The target is a bacterial glyceraldehyde-3-phosphate dehydrogenase.

Target sequence: MVKVGINGFGRIGRNVLRAALGNQDIQIVAINDLTDSKTLAHLLKYDSLLGKLDADVTAGEGQLVVDGKPITVFSERDPANIPWRQSEVDIVIEATGFFTDRDKSGSTHP

Starting nanobody, numbered sequentially along its chain: QVQLQESGGGLVQAGGSLRLSCAVSGSTDGIRLMDWYRQAPGKQRELVASLLLGRFTNYADSVKGRFTITRDNAKNTVYLQMNSLKPEDTAVYYCHAIRLSLRIGVPAAEYWGQGTQVTVSS

Backbone model:
Amino acid sequence: MVKVGINGFGRIGRNVLRAALGNQDIQIVAINDLTDSKTLAHLLKYDSLLGKLDADVTAGEGQLVVDGKPITVFSERDPANIPWRQSEVDIVIEATGFFTDRDKSGSTHP
Amino acid sequence: QVQLQESGGGLVQAGGSLRLSCAVSGSTDGIRLMDWYRQAPGKQRELVASLLLGRFTNYADSVKGRFTITRDNAKNTVYLQMNSLKPEDTAVYYCHAIRLSLRIGVPAAEYWGQGTQVTVSS
């Protein structure tokens, strides 16, 4: 069982969680995002491009619960302060920042 | 910076097989999540298969045991082997790739292919 933490729970971080759900060899145990848990639960459940997640998603104090499995939600602005060890994280995935082909090929200013 | 090109779609009878390919080109360092999604007319796009960190696979319940995702690292190509095809598998299949870092400060990015049509006749 590889325990994974995700720094940044925007669309990319949520894609990582969706890709890991149901695999017995990996578990997302913690995320870090500045957004509150209730908003993160809604965004995880409903994605305008990827559709509704087929899993039970609820928010708790400092956590998400996905199909009965808790995910700790940290909200640290400085990545050095994220207490990954509290959740026994083996691997941290850095999912902050977002690039598309359009963003790279054009000016970054509209 | 990263281009995804799907191929291998087409028309096939129920019970048949197809293998989809997704060739990944450009700046491919750090591509750590490769997925296949599909979208049938009038339906939302749904995850079909994923390969995370080059080793963790996941499949939608509707395709488990019939579909297999694999990667050829030498060719930078991801495959979706689709066996025992059903009319319900008819959709546009999209390749999806995510650049992920294991280091703080390196931005993540995602990329989509243009899709390949799979049509399964009864």
């Amino acid at each position: 069982m590889v325990k994974v933490g995700i720094n940044g729970f925007g669309r990319i971080g949520r894609n990582v969680l969706r890709a890991a759900l149901g695999n017995q060899d990996i578990q997302i145990v913690a995320i870090n995002d500045l957004t509150d848990s209730k908003t993160l639960a809604h965004l995880l459940k409903y994605d305008s491009l990827l559709g509704k997640l087929d899993a039970d998603v609820t928010a708790g104090e400092g956590q998400l619960v996905v199909d009965g499995k808790p995910i700790t939600v940290f909200s640290e602005r400085d990545p050095a302060n994220i207490p990954w060890r509290q959740s026994e994280v083996d691997i941290v995935i850095e999912a902050t920042g977002f690039f598309t082909d359009r963003d790279k090929s054009g000016s970054t200013h509209p | 910076q990263v281009q995804l090109q799907e191929s291998g779609g087409g028309l096939v009878q129920a019970g048949g097989s197809l293998r989809l390919s997704c060739a990944v080109s450009g700046s491919t360092d750090g591509i750590r999540l490769m997925d296949w999604y599909r979208q049938a007319p009038g339906k939302q796009r749904e995850l079909v298969a994923s390969l995370l960190l080059g080793r963790f696979t996941n499949y939608a319940d509707s395709v488990k045991g019939r579909f297999t995702i694999t990667r050829d690292n030498a060719k930078n190509t991801v495959y979706l082997q689709m066996n025992s095809l059903k009319p319900e598998d008819t959709a546009v299949y999209y390749c999806h790739a995510i650049r992920l870092s294991l280091r703080i400060g390196v931005p993540a990015a995602e990329y989509w292919g243009q899709g390949t049509q799979v049509t399964v006749s009864s």

Every structure and binding outcome described here is a computed prediction, not a measurement.

## Variant 1

Arg103Gly removes a CDR3 side chain that only grazes the target's Glu94. Is binding stronger or weaker than with the starting nanobody?

Prediction: Stronger, and this variant becomes the incumbent. Gly103 forms a backbone hydrogen bond with the target's Val92. Glycine's flexibility probably lets the loop settle against this strand.

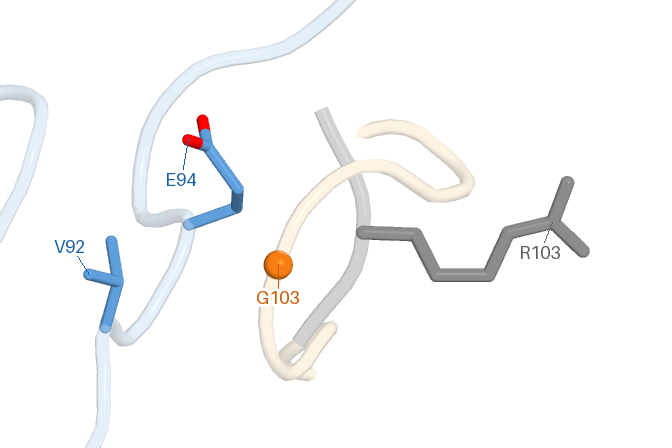
Arg103Gly beside the target's Val92 and Glu94, with the old side chain gray, the new one orange and target residues blue. In every panel, a dashed line is a polar contact in that particular model; the description keeps to bonds found in a majority of the models.

## Variant 2

Ser50Asn + Leu102Thr + Pro107Leu spans CDR2 and CDR3. Ser50 hydrogen-bonds to the backbone of the target's Ala19, while Leu102 and Pro107 rest against its Ile93 and Phe98, respectively. Is this a worse binder than the incumbent?

Prediction: Yes, it binds worse and is dropped. Asn50 touches Ala19 without the hydrogen bond, Thr102 has no stable contact, and Leu107 lies against the target's Gly97. Any of these shifts could contribute.

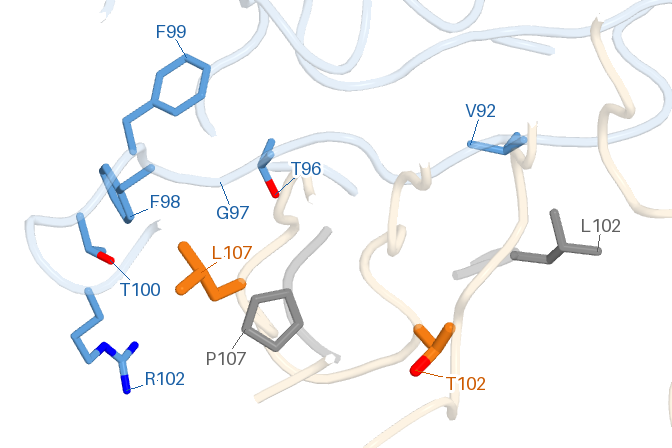
Pro107Leu and Leu102Thr with the target's Val92, Gly97, Phe98 and nearby residues.

## Variant 3

Leu100Asp puts a charge in CDR3 where leucine nestles among the target's Val16, Ile93 and Ala95. Is the change neutral for binding?

Prediction: Yes, neutral, so the incumbent stays. Asp100 lies against the target's Glu94 instead. The binder's Leu53 picks up the target's Ile91 and Ile93, which may offset the lost hydrophobic contact.

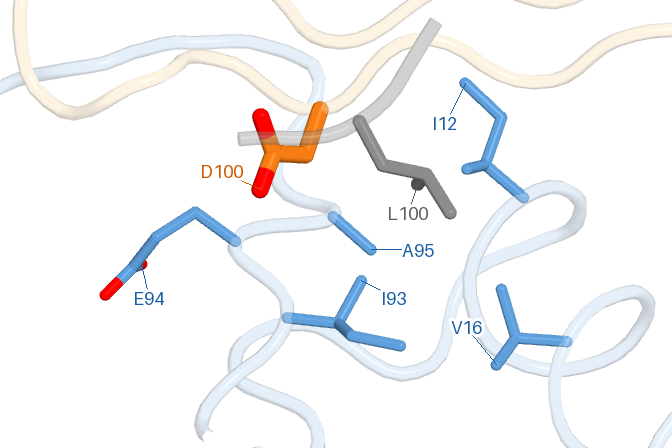
Leu100Asp among the target's Ile12, Val16, Ile93, Glu94 and Ala95.

## Variant 4

Leu100Ile + Ile104Pro replaces the same leucine and a CDR3 isoleucine that brushes the target's Glu94. Stronger binding or weaker?

Prediction: Stronger, and both substitutions are carried forward. Ile100 meets Glu94, Pro104 has no stable contact, and the binder's Gly103 loses its hydrogen bond. The contacts do not explain the gain, though branched isoleucine and rigid proline might favor a useful loop shape.

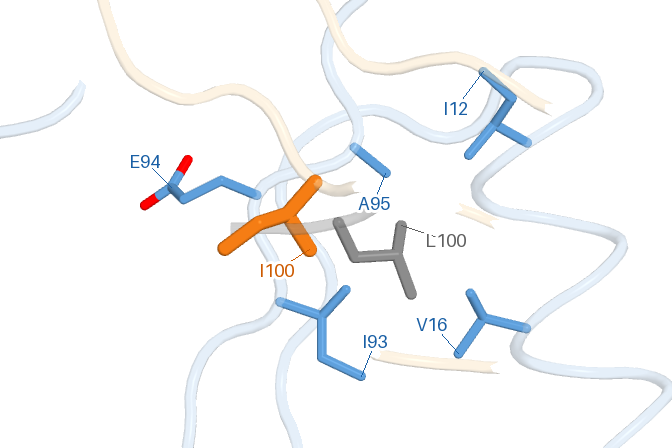
Leu100Ile with the target's Val16, Ile93, Glu94 and Ala95.

## Variant 5

Asp35Leu makes a CDR1 position hydrophobic where aspartate only skims the target's Ala19. Does it bind worse than the incumbent?

Prediction: No, about the same, and it is not kept. Leu35 makes only glancing contact with the target's Asn15 and Ala19. The binder's Tyr37 gains a hydrogen bond to Asn15 while its Ser50 loses one to Ala19, perhaps an even trade.

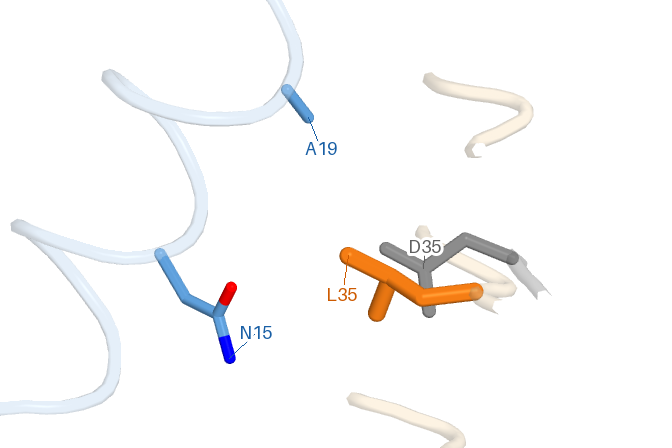
Asp35Leu near the target's Asn15 and Ala19.

## Variant 6

Met34Val + Asp35Leu + Leu102Ile combines that substitution with changes to CDR1's Met34 and CDR3's Leu102, neither of which steadily touches the target. Is the combination neutral?

Prediction: No, it is beneficial and becomes the incumbent. Leu35 now sits against the target's Asn15, and the binder's Tyr37 hydrogen-bonds to that residue. Val34 makes no stable contact, and Ile102 grazes the target's Ile91 and Val92. Since Asp35Leu alone was neutral, one or both partners probably matter.

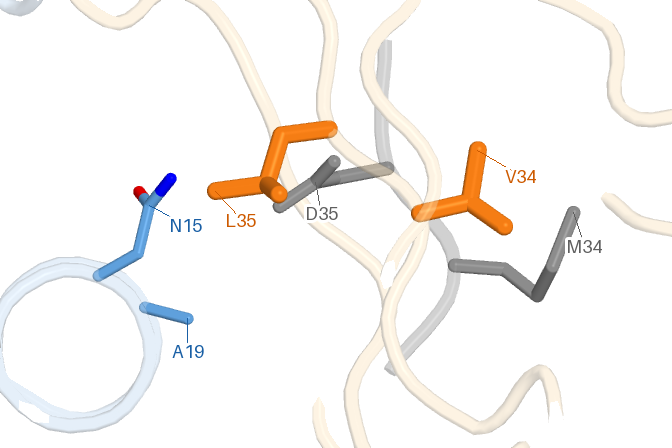
Asp35Leu and Met34Val with the target's Asn15 and Ala19.

## Variant 7

Leu52Asn + Pro107Tyr replaces a CDR2 leucine resting on the target's Val16 and a CDR3 proline lying against its Gly97 and Phe98. Is binding stronger or weaker?

Prediction: Much weaker, and the incumbent stands. No reliable bound arrangement emerges, so new contacts cannot be read. A polar amide may suit the hydrophobic surface poorly, or the loop may need proline's rigidity.

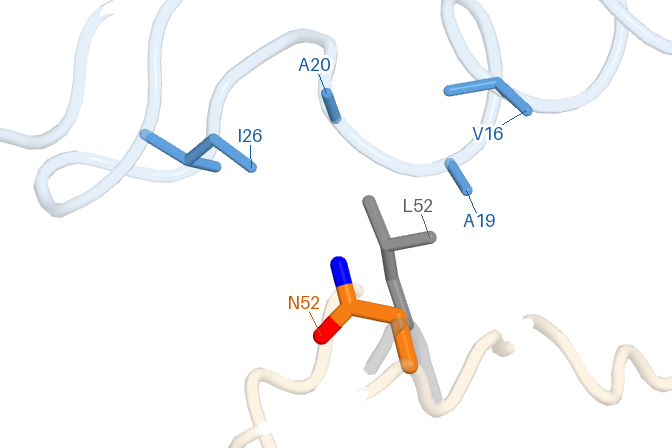
Leu52Asn laid onto the earlier design's pose, near the target's Val16, Ala19, Ala20 and Ile26.

## Variant 8

Leu35Asp restores the original aspartate where leucine now touches the target's Asn15. Is the result a worse binder?

Prediction: Yes, it binds worse, so Leu35 stays. Asp35 only skims the target's Ala19, and the hydrogen bond from the binder's Tyr37 to Asn15 disappears. This isolates a benefit of leucine in the present background, probably from seating the binder against the helix, although it gave none in variant 5.

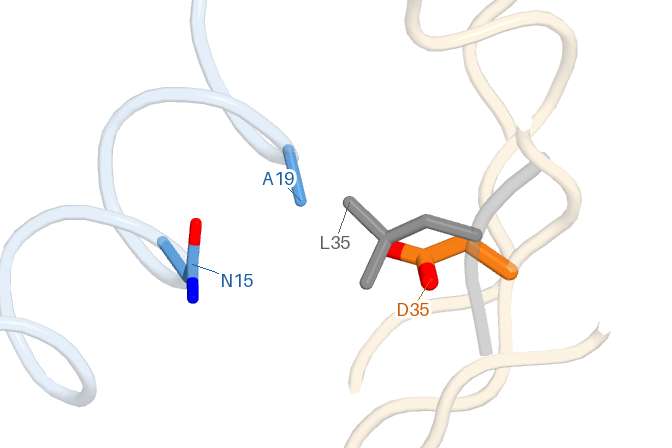
Leu35Asp beside the target's Asn15 and Ala19.

## Variant 9

Leu52Tyr + Pro104Ile + Glu110Ile alters CDR2 and CDR3. Leu52 contacts the target's Val16, Pro104 brushes its Glu94, and Glu110 lies against its Ile12. Is this neutral for binding?

Prediction: No, it is severely detrimental and is discarded. The complex cannot be modelled with confidence. Tyrosine may crowd the helix, but the other substitutions could also be responsible.

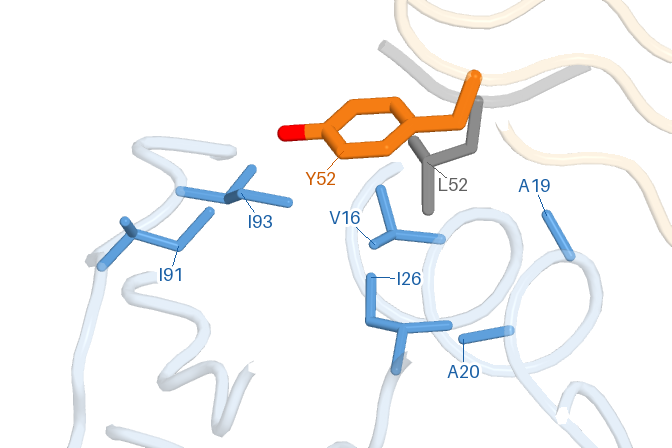
Leu52Tyr laid onto the earlier design's pose, among the target's Val16, Ala20, Ile26 and Ile93.

## Variant 10

Leu35Tyr + Phe56Leu + Pro107Ile touches every CDR. Leu35 meets the target's Asn15, Phe56 covers its Val2, Asp25 and Ile26, and Pro107 meets its Gly97 and Phe98. Stronger or weaker?

Prediction: Far weaker, leaving the incumbent in place. The binder finds no convincing placement. Added bulk at 35, a smaller side chain at 56 and the loss of proline are all plausible causes.

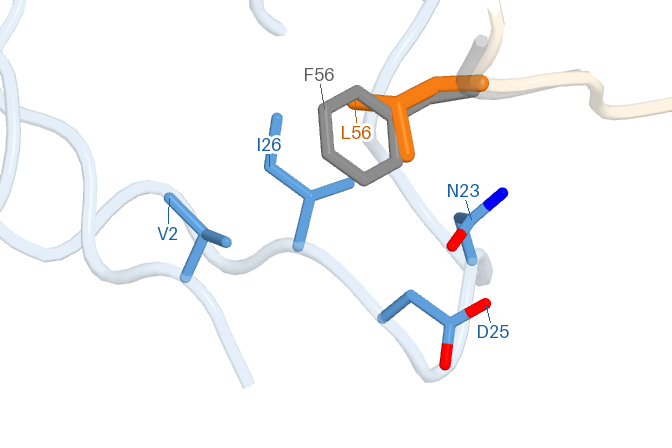
Phe56Leu laid onto the earlier design's pose, beside the target's Val2, Asn23, Asp25 and Ile26.

## Variant 11

Ser50Arg puts a long, positive side chain in CDR2 where serine sits against the target's Ala19. Does it bind worse than the incumbent?

Prediction: Yes, far worse, and Ser50 is retained. Arg50 hydrogen-bonds to the target's Asn15 but presses against its Arg18, bringing like charges together. The binder's Leu35 and Tyr37 lose hold of Asn15. Repulsion and crowding probably outweigh the new bond.

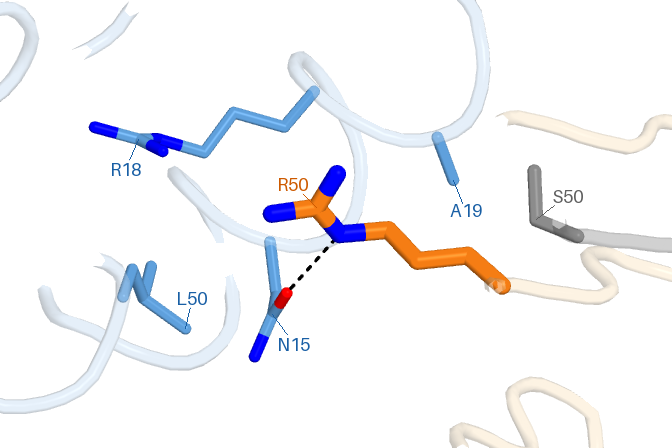
Ser50Arg with the target's Asn15, Arg18, Ala19 and Leu50.

## Variant 12

Asn58Trp + Ile102Phe + Pro107Gln includes the CDR2 asparagine that hydrogen-bonds to the backbone of the target's Arg18, Ala19 and Leu21. Ile102 grazes the target's Ile91 and Val92, and Pro107 meets its Gly97 and Phe98. Is the change neutral?

Prediction: No, it is very detrimental and is not kept. Of those hydrogen bonds, Trp58 retains only the one to Leu21. Phe102 reaches the target's Ile91 and Ile93, and Gln107 keeps Phe98. Tryptophan probably cannot match an amide at the helix end, though its effect is not isolated.

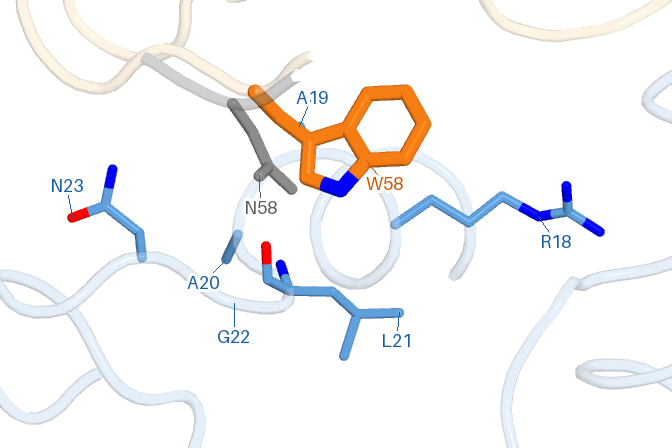
Asn58Trp beside the target's Arg18 through Asn23.

## Variant 13

Leu53Tyr + Gly103Asn changes a CDR2 leucine that skims the target's Ile91 and Ile93, and the glycine whose backbone again bonds to its Val92. Is binding stronger or weaker?

Prediction: Much weaker, so the incumbent remains. Tyr53 leans on Ile93, but Asn103 has no stable contact, and the binder's Leu52 and Ile100 leave the target's Val16. Either the ring or the loss of glycine may displace the loops.

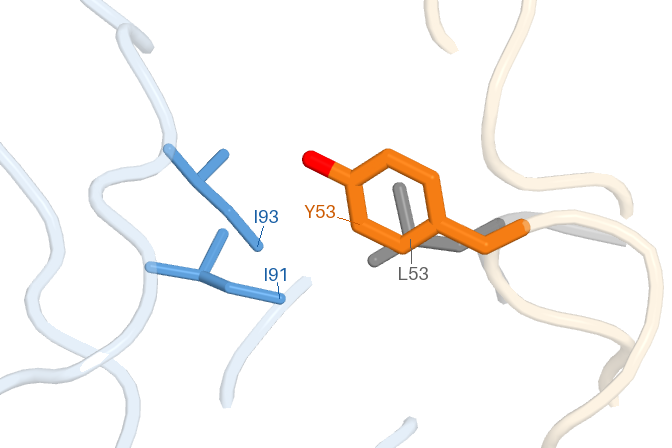
Leu53Tyr next to the target's Ile91 and Ile93.

## Variant 14

Leu33Phe + Leu52Ile + Ala108Ser replaces CDR1 and CDR2 leucines that share the target's Val16, with Leu33 also touching its Ala19. In CDR3, Ala108 fits against the target's Ile12 and Ala95 and bonds backbone to backbone with its Thr96. Is this a worse binder?

Prediction: Yes, it binds worse and is set aside. Ser108 adds hydrogen bonds to the backbone of Ala95 and Thr96. Phe33 trades Ala19 for the target's Ile93, Ile52 moves to its Ala20 and Ile26, and the binder's Leu35 and Tyr37 release its Asn15. The altered fit along the helix may cost more than serine adds.

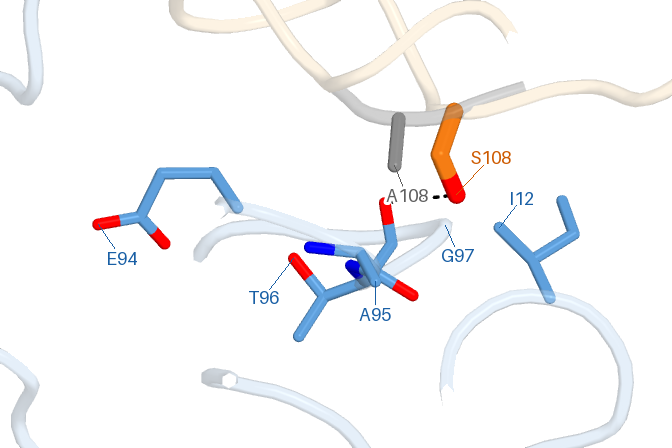
Ala108Ser among the target's Ile12, Ala95, Thr96 and their neighbors.

## Variant 15

Pro104Val swaps out the CDR3 proline that brushes the target's Glu94. Is it neutral for binding?

Prediction: Yes, neutral, and Pro104 stays. Val104 has no stable target contact. This position seems peripheral, with no special need for proline's ring.

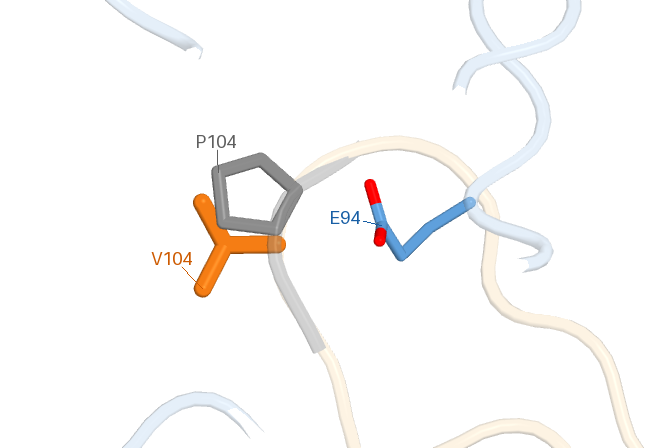
Pro104Val near the target's Glu94.

## Variant 16

Leu52Phe + Ile102Leu + Pro107Gly changes the residues facing, in order, the target's Val16, its Ile91 and Val92, and its Gly97 and Phe98. Stronger binding or weaker?

Prediction: Far weaker, and the variant is dropped. Phe52 shifts to the target's Ile26 and Ile93, Leu102 contacts Ile91, and Gly107 only grazes the target's Thr96. The ring may fit poorly beside the helix, while glycine gives up both proline's surface and its stiffness.

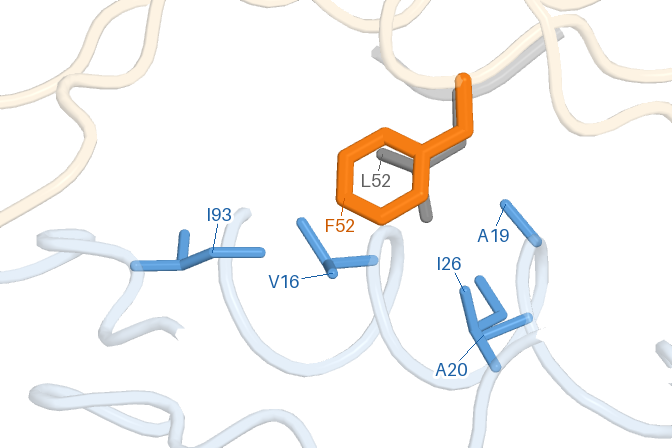
Leu52Phe among the target's Val16, Ala19, Ala20, Ile26 and Ile93.

## Variant 17

Leu35Ala + Leu53Phe + Ser101Arg alters the leucine against the target's Asn15, the leucine skimming its Ile91 and Ile93, and a CDR3 serine bonded backbone to backbone with its Glu94. Does it bind worse than the incumbent?

Prediction: Yes, much worse, so nothing is kept. Ala35 loses contact, Phe53 reaches the target's Ile26 and Ile93, and Arg101 keeps the backbone bond without forming a salt bridge. A gap at 35 or crowding at 53 could explain the loss.

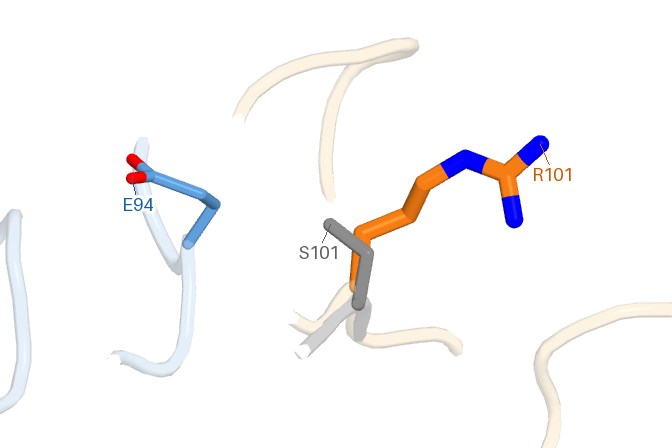
Ser101Arg beside the target's Glu94.

## Variant 18

Phe56Leu + Asn58Phe + Gly103Lys replaces the ring covering the target's Val2, Asp25 and Ile26, the amide bonded to its Arg18, Ala19 and Leu21, and the glycine paired with its Val92. Is this neutral?

Prediction: No, it is strongly detrimental, and the incumbent holds. Leu56 keeps only Ile26, Phe58 touches Ala19 and Leu21 without hydrogen bonds, and Lys103 merely brushes the target's Glu94. Each substitution gives up an interaction, so the cost may be shared.

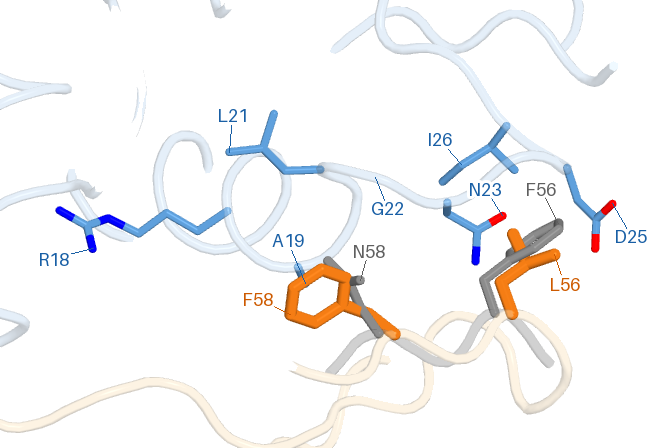
Asn58Phe and Phe56Leu with the target's Ala19, Leu21, Asp25, Ile26 and nearby residues.

## What this target wants

The best design is variant 6, which carries Met34Val + Asp35Leu + Leu100Ile + Leu102Ile + Arg103Gly + Ile104Pro and is predicted to bind far better than the start, with a confidently modelled interface.

Final sequence: QVQLQESGGGLVQAGGSLRLSCAVSGSTDGIRLVLWYRQAPGKQRELVASLLLGRFTNYADSVKGRFTITRDNAKNTVYLQMNSLKPEDTAVYYCHAIRISIGPGVPAAEYWGQGTQVTVSS

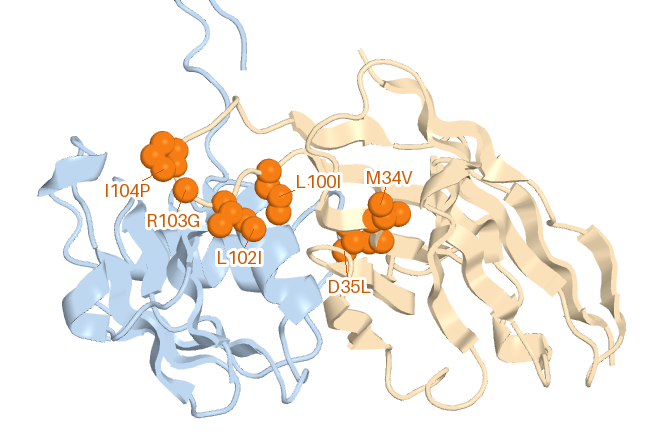
The final complex, with the target pale blue, the binder pale orange and side chains that differ from the start as orange spheres.

The predictions favor aliphatic side chains along the target's helix from Ile12 to Ala19, supplied by the binder's Leu33, Leu35, Leu52, Ile98 and Ile100, although position 100 tolerated aspartate in an earlier background. Polar groups serve where they have partners: the binder's Tyr37 and His96 bond to the target's Asn15, and its Asn58 to the backbone at the helix end. The binder's Phe56 covers the target's Val2 and Ile26, while its framework Trp112 covers the target's Leu49 and Leu50.

In CDR3, the predictions favor backbone pairing, with Ser101, Gly103 and Ala108 bonding to the target's Glu94, Val92 and Thr96, respectively. Glycine is the favored residue at 103, while 104 accepts proline or valine.

The clearest things to avoid in the final design are arginine at 50, beside the target's Arg18, and aspartate at 35. Replacing Leu52, Phe56, Asn58 or Pro107, or putting an aromatic ring at 53, always accompanied weaker predicted binding, but only in combinations, so those cautions are less certain.